Side-chain changes in a minibinder against a Microbacteriaceae protein

The target was a glyoxalase/bleomycin resistance-like N-terminal domain-containing protein from Microbacteriaceae.

Target sequence: MSTVFVSLPSSDLERSKAFYAALGCEINSAFTDENAACIVWSDELCFMVLTREFFGTFTDKTLIDPRHQTQMSIGFSRDSRDDVDAIVEKGLAAGGSEPKPAQDNGFMYARDLDDPDGNSLGFMHMDDTVPGPGSAA

Starting binder sequence: SPPRTYRELVARLDRLAEENGIPPEDALRIKAVFAMETSREMEGGDADVPISPARAEELIRQFEREIERVKRALQ

The two are predicted to dock like this:
Amino acid sequence: MSTVFVSLPSSDLERSKAFYAALGCEINSAFTDENAACIVWSDELCFMVLTREFFGTFTDKTLIDPRHQTQMSIGFSRDSRDDVDAIVEKGLAAGGSEPKPAQDNGFMYARDLDDPDGNSLGFMHMDDTVPGPGSAA
Amino acid sequence: SPPRTYRELVARLDRLAEENGIPPEDALRIKAVFAMETSREMEGGDADVPISPARAEELIRQFEREIERVKRALQ
């Protein structure tokens, strides 16, 4: 089982920390500094939210501006339709934005949420058509 | 003397990485793993939570091992 670390750019780390805390993430302050915020989603998933200046030291490539350019979307499965709504509504109240209407085709419910820097998150619930690795039945 | 809080521990780790010339991206990768390994030891992610001397020394030894692996790869 792999641990996933996702590096994301930010123009304002304090704003980013507040946003992800509002979504229910834990901010690991011991591993957070002026260059990087350590955002814990679970035992297996962490976002390292980096200032654009610090992120830029890792690469000669031009960093995209997520508010105007799409690089990727990070998708999360959620336990219910209500849980999708709850986390998106917390994000909207905390300074995120919803770039398009909710999508609902009967068996799948999805809502997209941009963080304050424009990084794309997606939250979805699928009615139980395919059991996941953590299903215990 | 061993660090007494997670704040002091991470400050020690940062100094070790800098003193050994570890590229910043490699240092970030190692720190991310350590952050995940210790996340449940810091209620609310609080850096000022105490750390036992034995735990601190264990984590420092682990970090030094990763530093040596990076240095070998730089050869």

All structures and binding effects described here were predicted by computation, not measured.

The first mutant, Ala32 to Glu, Phe34 to Leu and Ala47 to Leu, was predicted to lower affinity sharply from the starting design. It could not be placed reliably on the target. Ala32 had rested against target Phe5 and Met48, an oily spot probably unsuited to a charge, while Phe34 had met target Phe31 and Ala47 had lain against target Ser29 and Ala30. The starting design remained the current lead.

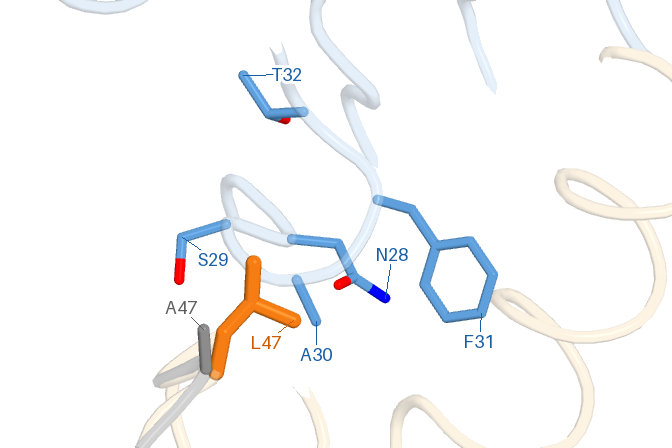
Ala47 to Leu, overlaid on the earlier pose near target Ser29 and Ala30, with the old side chain gray, the new one orange and target residues blue. In every panel, a dashed line is a polar contact in that particular model; the text follows the consensus of the predictions, so the two can differ.

The predicted effect of Tyr6 to Trp, Glu25 to Arg and Ser39 to Thr on binding was positive, and this mutant became the current lead. Ser39 had only grazed target Asn28, whereas Thr39 hydrogen-bonded to it and touched target Val40. Threonine keeps the hydroxyl and adds a methyl, which may suit this partly polar site. Positions 6 and 25 kept their contacts, and binder Arg29, Met36 and Met42 newly reached target Phe5, Val4 and Asn28, respectively. No single change could be credited.

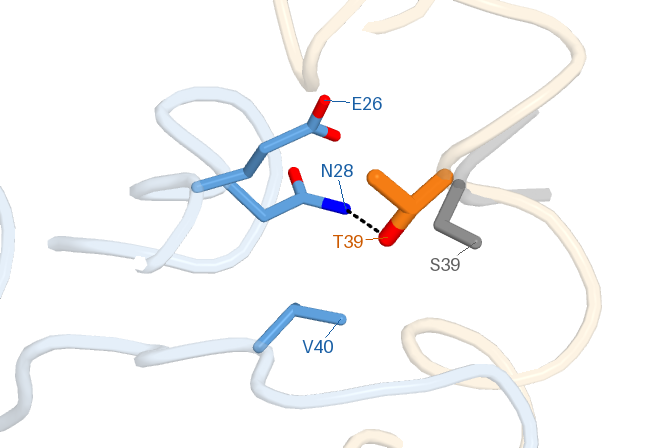
Ser39 to Thr, with target Glu26, Asn28 and Val40.

With Val49 to Thr, Ala54 to Glu and Gln62 to Arg, the binder was predicted to hold the target more tightly, and these changes also joined the current lead. None of these positions touched the target steadily, before or after. The binder's Gly45 backbone regained a hydrogen bond to target Glu26, but the contacts did not clearly explain the gain.

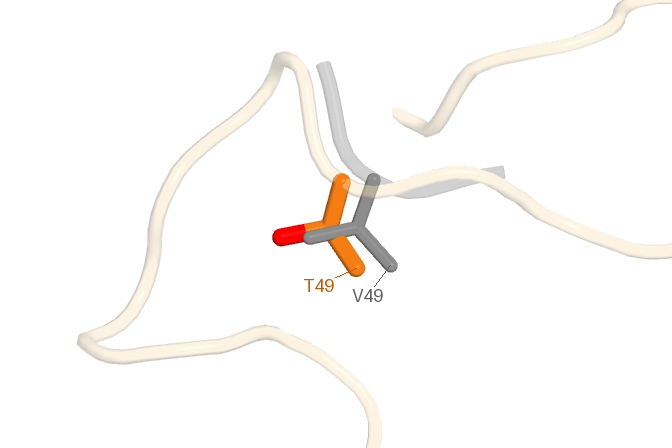
Val49 to Thr, with no target residue near enough to draw.

In the model, Ala35 to Leu, Met42 to His and Asp46 to Tyr left the binder far worse at binding than the current lead. No dependable complex emerged. Ala35 and Met42 had both leaned on target Phe31, so leucine may have crowded that ring while histidine replaced a flexible, nonpolar partner. Asp46 had only brushed target Ser29.

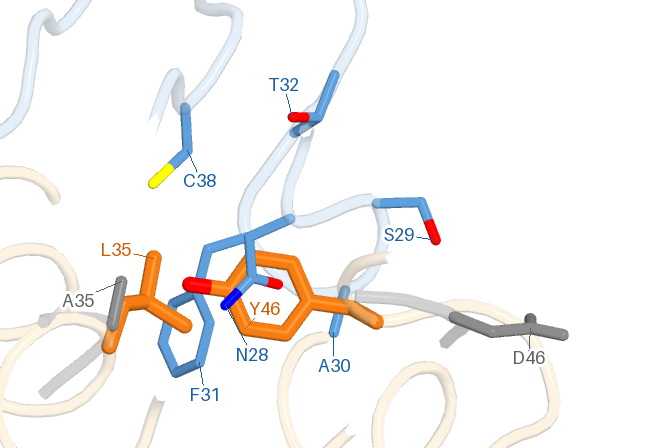
Ala35 to Leu and Asp46 to Tyr, overlaid on the earlier pose near target Asn28, Ser29 and Phe31.

The mutant with Arg25 to Ile, Ala35 to Ser and Gly45 to Ser was computed to have much lower affinity. Ile25 still met target Phe58, and Ser35 added hydrogen bonds to target Asn28. However, position 45 lost its backbone bond to target Glu26, and binder Arg29, Met36 and Thr39 lost target Phe5, Val4 and Val40, respectively. New hydrogen bonds apparently did not repay these losses.

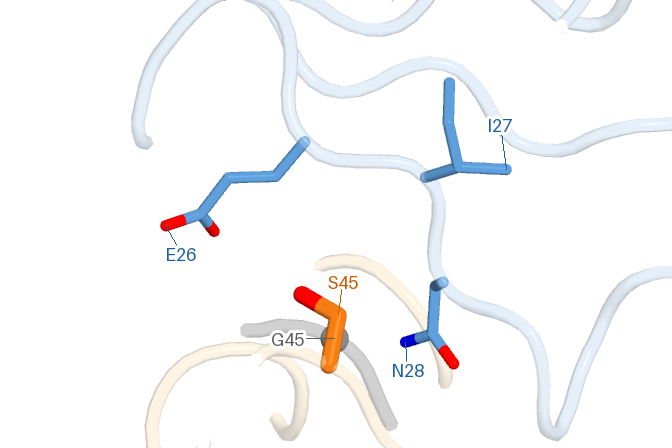
Gly45 to Ser, with target Glu26, Ile27 and Asn28.

The modelled effect of Met36 to Arg, Met42 to Asn and Gly45 to Ser on binding was strongly negative. Arg36 hydrogen-bonded to target Thr3 and Asp43 but gave up methionine's contacts with target Val4, Leu45 and Cys46, probably a poor trade on a largely nonpolar patch. Asn42 made no lasting contact, and Ser45 lacked glycine's backbone bonds to target Glu26 and Ser29.

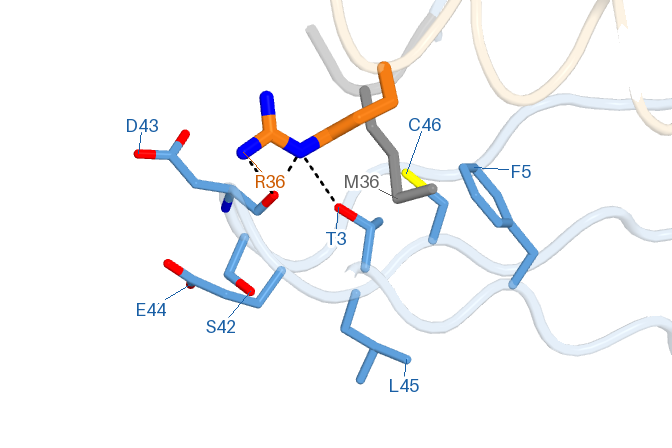
Met36 to Arg, with target Thr3, Phe5, Asp43, Leu45 and Cys46.

With Gly21 to Asp, Lys31 to Leu and Ala47 to Pro, the binder was expected to bind far less tightly. Leu31 still touched target Phe31 but could not keep lysine's salt bridge to target Asp33. Pro47 stayed against target Ser29 and Ala30 yet lost the backbone bond to Ser29, plausibly because proline has no amide hydrogen. Position 21 had no steady contact either way.

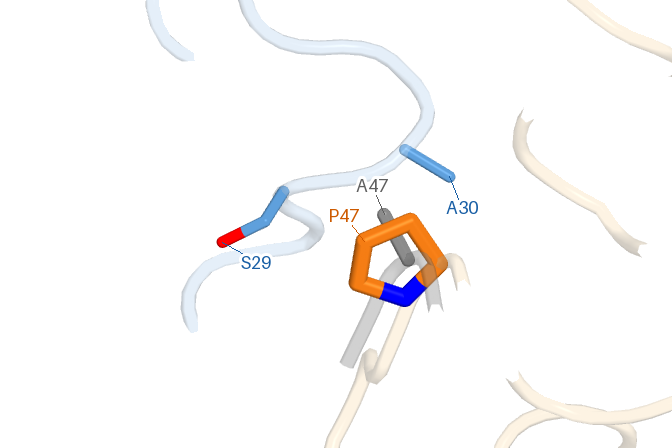
Ala47 to Pro, with target Ser29 and Ala30.

In the model, Arg25 to Leu, Met42 to Asn and Gly45 to Asp made binding much weaker. Leu25 retained target Phe58, but the shorter, polar Asn42 lost methionine's contacts with target Asn28 and Phe31. Asp45 kept its bonds to target Ser29 and lost the one to target Glu26, as serine had, so charge repulsion alone seemed an unlikely explanation.

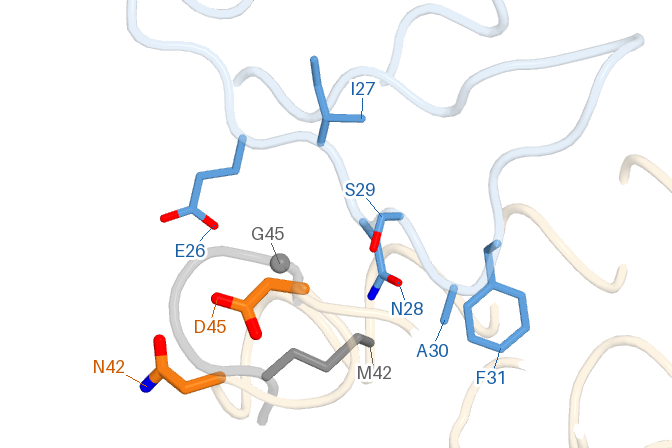
Gly45 to Asp and Met42 to Asn, with target Glu26 through Phe31.

Leu28 to Ile, Lys31 to Gly and Ala35 to Ser were together predicted to reduce affinity greatly. The binder's placement became uncertain. Leu28 had nestled among target Met48, Leu50 and Phe58, where isoleucine's different branching may fit less well. Gly31 removed the side chain that had reached target Phe31 and Asp33, and may also have loosened the helix.

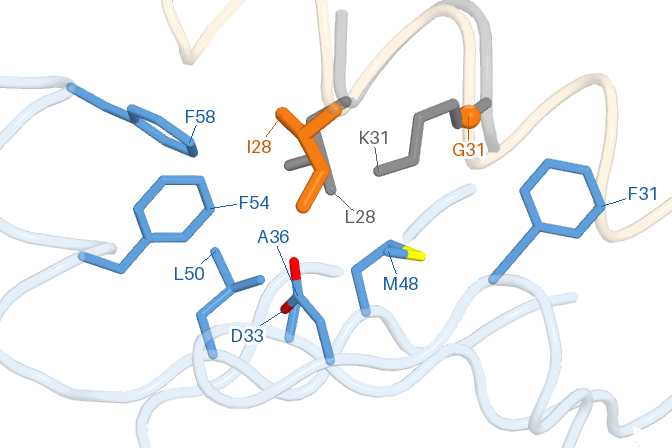
Leu28 to Ile and Lys31 to Gly, with target Phe31, Asp33, Met48, Leu50 and Phe58.

The computed effect of Leu28 to Phe, Phe34 to Trp and Thr38 to Leu on binding was heavily negative. Phe28 additionally reached target Ala36 and Phe54, while positions 34 and 38 kept their contacts. Yet binder Pro24, Arg29 and Ala32 lost target Phe54, Phe5 and Met48, respectively, suggesting that the added bulk held neighbouring residues off the surface.

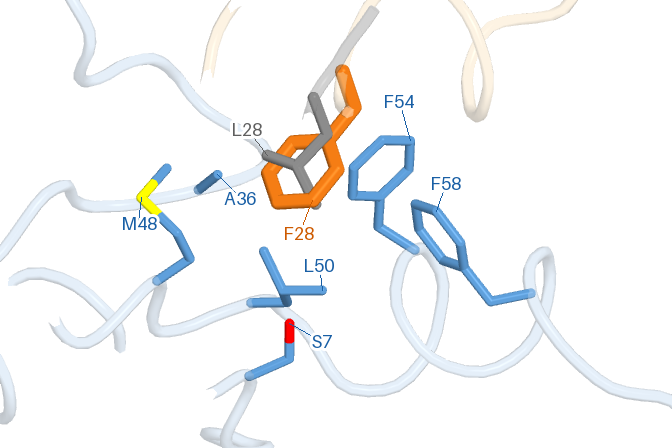
Leu28 to Phe, with target Ala36, Met48, Leu50, Phe54 and Phe58.

With Ala35 to Thr, Met42 to Gly and Ala47 to Phe, predicted binding was far looser. No trustworthy arrangement was found. Glycine removed the methionine side chain beside target Asn28 and Phe31, and the other changes enlarged alanines that had sat close to that same target loop, possibly overfilling the space.

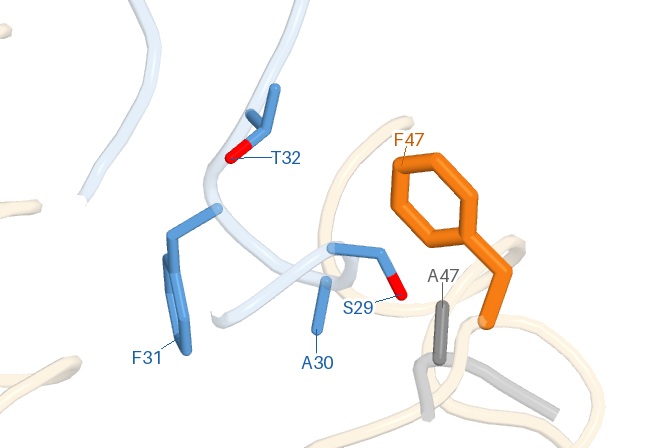
Ala47 to Phe, overlaid on the earlier pose near target Ser29 through Thr32.

As modelled, Arg29 to Phe, Ala32 to Phe and Thr38 to Ile left the binder much poorer at binding. It had no well-defined position on the target. Arg29 and Ala32 had shared target Phe5, and there may have been too little room for two new rings, however suitable their hydrophobicity. Thr38 had only skimmed target Phe31.

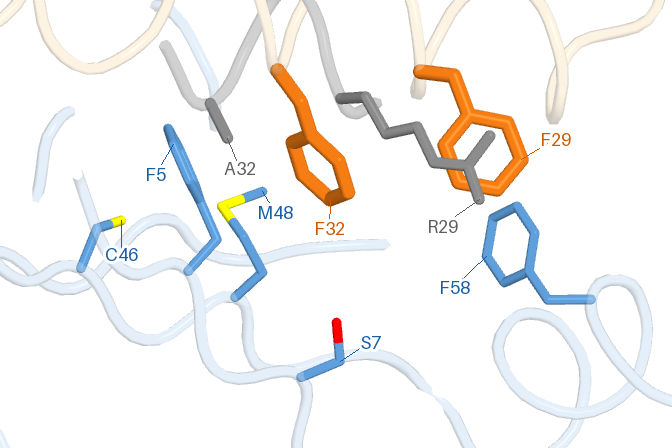
Ala32 to Phe and Arg29 to Phe, with target Phe5, Cys46, Met48 and Phe58.

The mutant carrying Arg7 to Trp, Arg25 to Ile and Thr38 to Ser was predicted to have lower affinity, though the drop was milder. Position 7 made no steady contact, Ile25 kept target Phe58, and Ser38 remained marginal. Binder Trp6 gained target Phe31 while binder Met36 lost target Val4, small shifts that left the result largely unexplained.

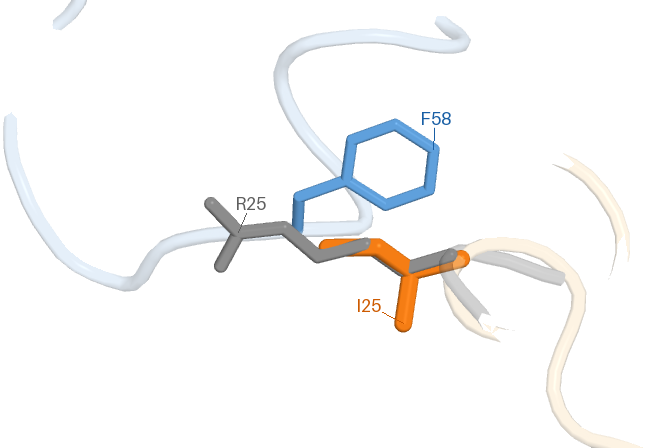
Arg25 to Ile, with target Phe58.

The expected effect of Arg29 to Met, Gly44 to Ala and Gly45 to Ser on binding was strongly negative. Met29 kept target Phe5, but Ala44 lost a faint contact with target Glu26 and Ile27. Ser45 bonded to target Glu26 through its side chain instead of its backbone, and binder Met36, Thr39 and Arg40 each lost some packing. The loop may need backbone shapes that glycine adopts most easily.

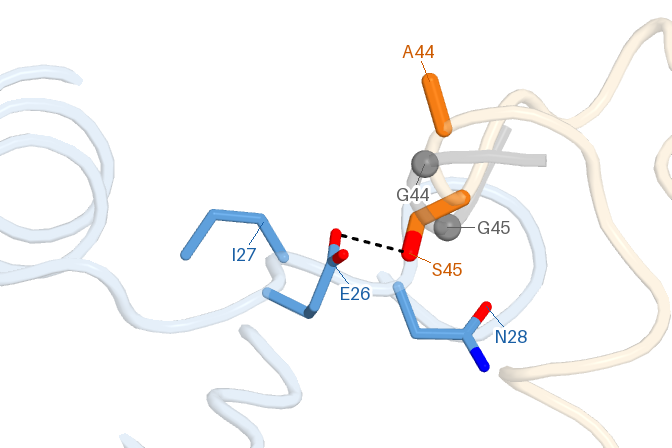
Gly45 to Ser and Gly44 to Ala, with target Glu26, Ile27 and Asn28.

With Arg7 to Met, Ala32 to Ser and Ala35 to Pro, the binder was computed to bind much less tightly. The complex could not be modelled with confidence. Proline probably disturbed the helix where Ala35 had met target Phe31, and serine would have brought a hydroxyl toward nonpolar target Phe5 and Met48.

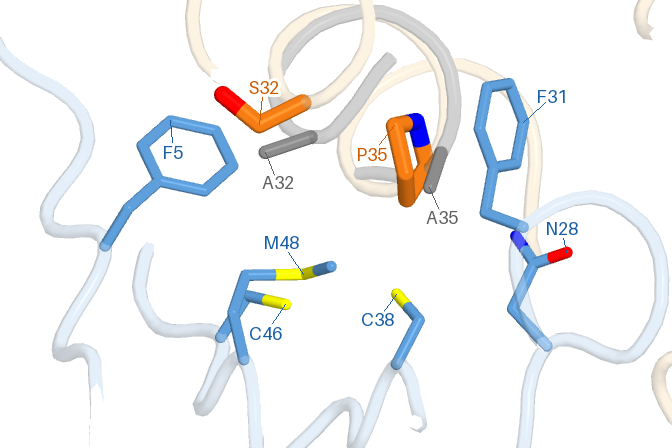
Ala35 to Pro and Ala32 to Ser, with target Phe5, Asn28, Phe31 and Met48.

In the model, Arg25 to Tyr, Ala32 to Tyr and Arg40 to His left binding far weaker than in the current lead. His40 lost arginine's salt bridge to target Asp43. Both tyrosines kept their predecessors' partners, but binder Leu28 lost target Leu50 and binder Arg29 lost target Phe5, perhaps displaced by the ring at position 32.

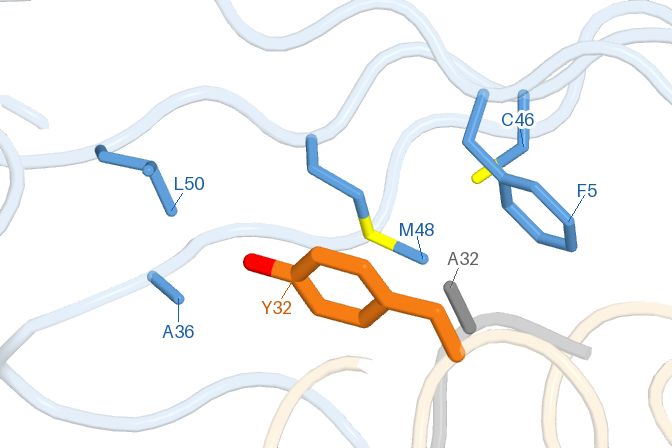
Ala32 to Tyr, with target Phe5, Met48 and Leu50.

The best design was the third mutant, predicted to bind far better than the start, with a confidently modelled interface. It carried Tyr6 to Trp, Glu25 to Arg, Ser39 to Thr, Val49 to Thr, Ala54 to Glu and Gln62 to Arg.

Final binder sequence: SPPRTWRELVARLDRLAEENGIPPRDALRIKAVFAMETTREMEGGDADTPISPERAEELIRRFEREIERVKRALQ

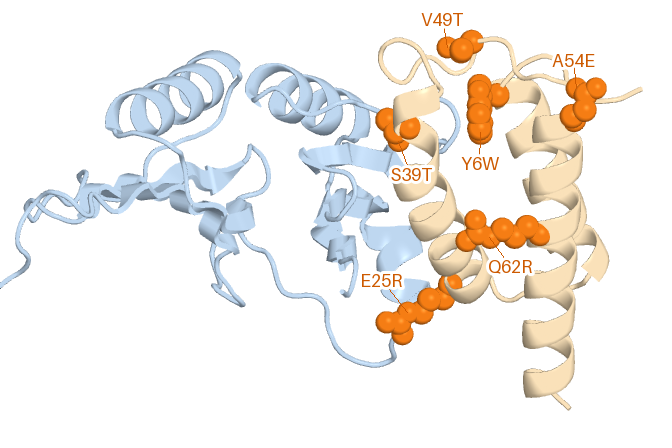
The whole final complex, with the target pale blue, the binder pale orange and side chains that differ from the start as orange spheres.

Because changes always came in groups, preferences at single positions remained inferences. The predictions favored a closely fitting binder helix, with Leu28 against target Met48, Leu50 and Phe58, a small Ala32 against target Phe5 and Met48, and a flexible, nonpolar Met36 across target Val4, Phe5, Leu45 and Cys46. Target Phe31 was best surrounded by the binder's aromatic Phe34, small Ala35 and nonpolar Met42.

Among polar contacts, the predictions favored positive Lys31 and Arg40 opposite target Asp33 and Asp43, the Thr39 hydroxyl at target Asn28, and a loop whose Gly45 and Ala47 offered their backbones to target Ser29. They disfavored mutants that enlarged the alanines at 32, 35 or 47, reshaped Leu28, made either interface methionine polar, replaced Gly45 or removed a salt bridge, even when new contacts appeared.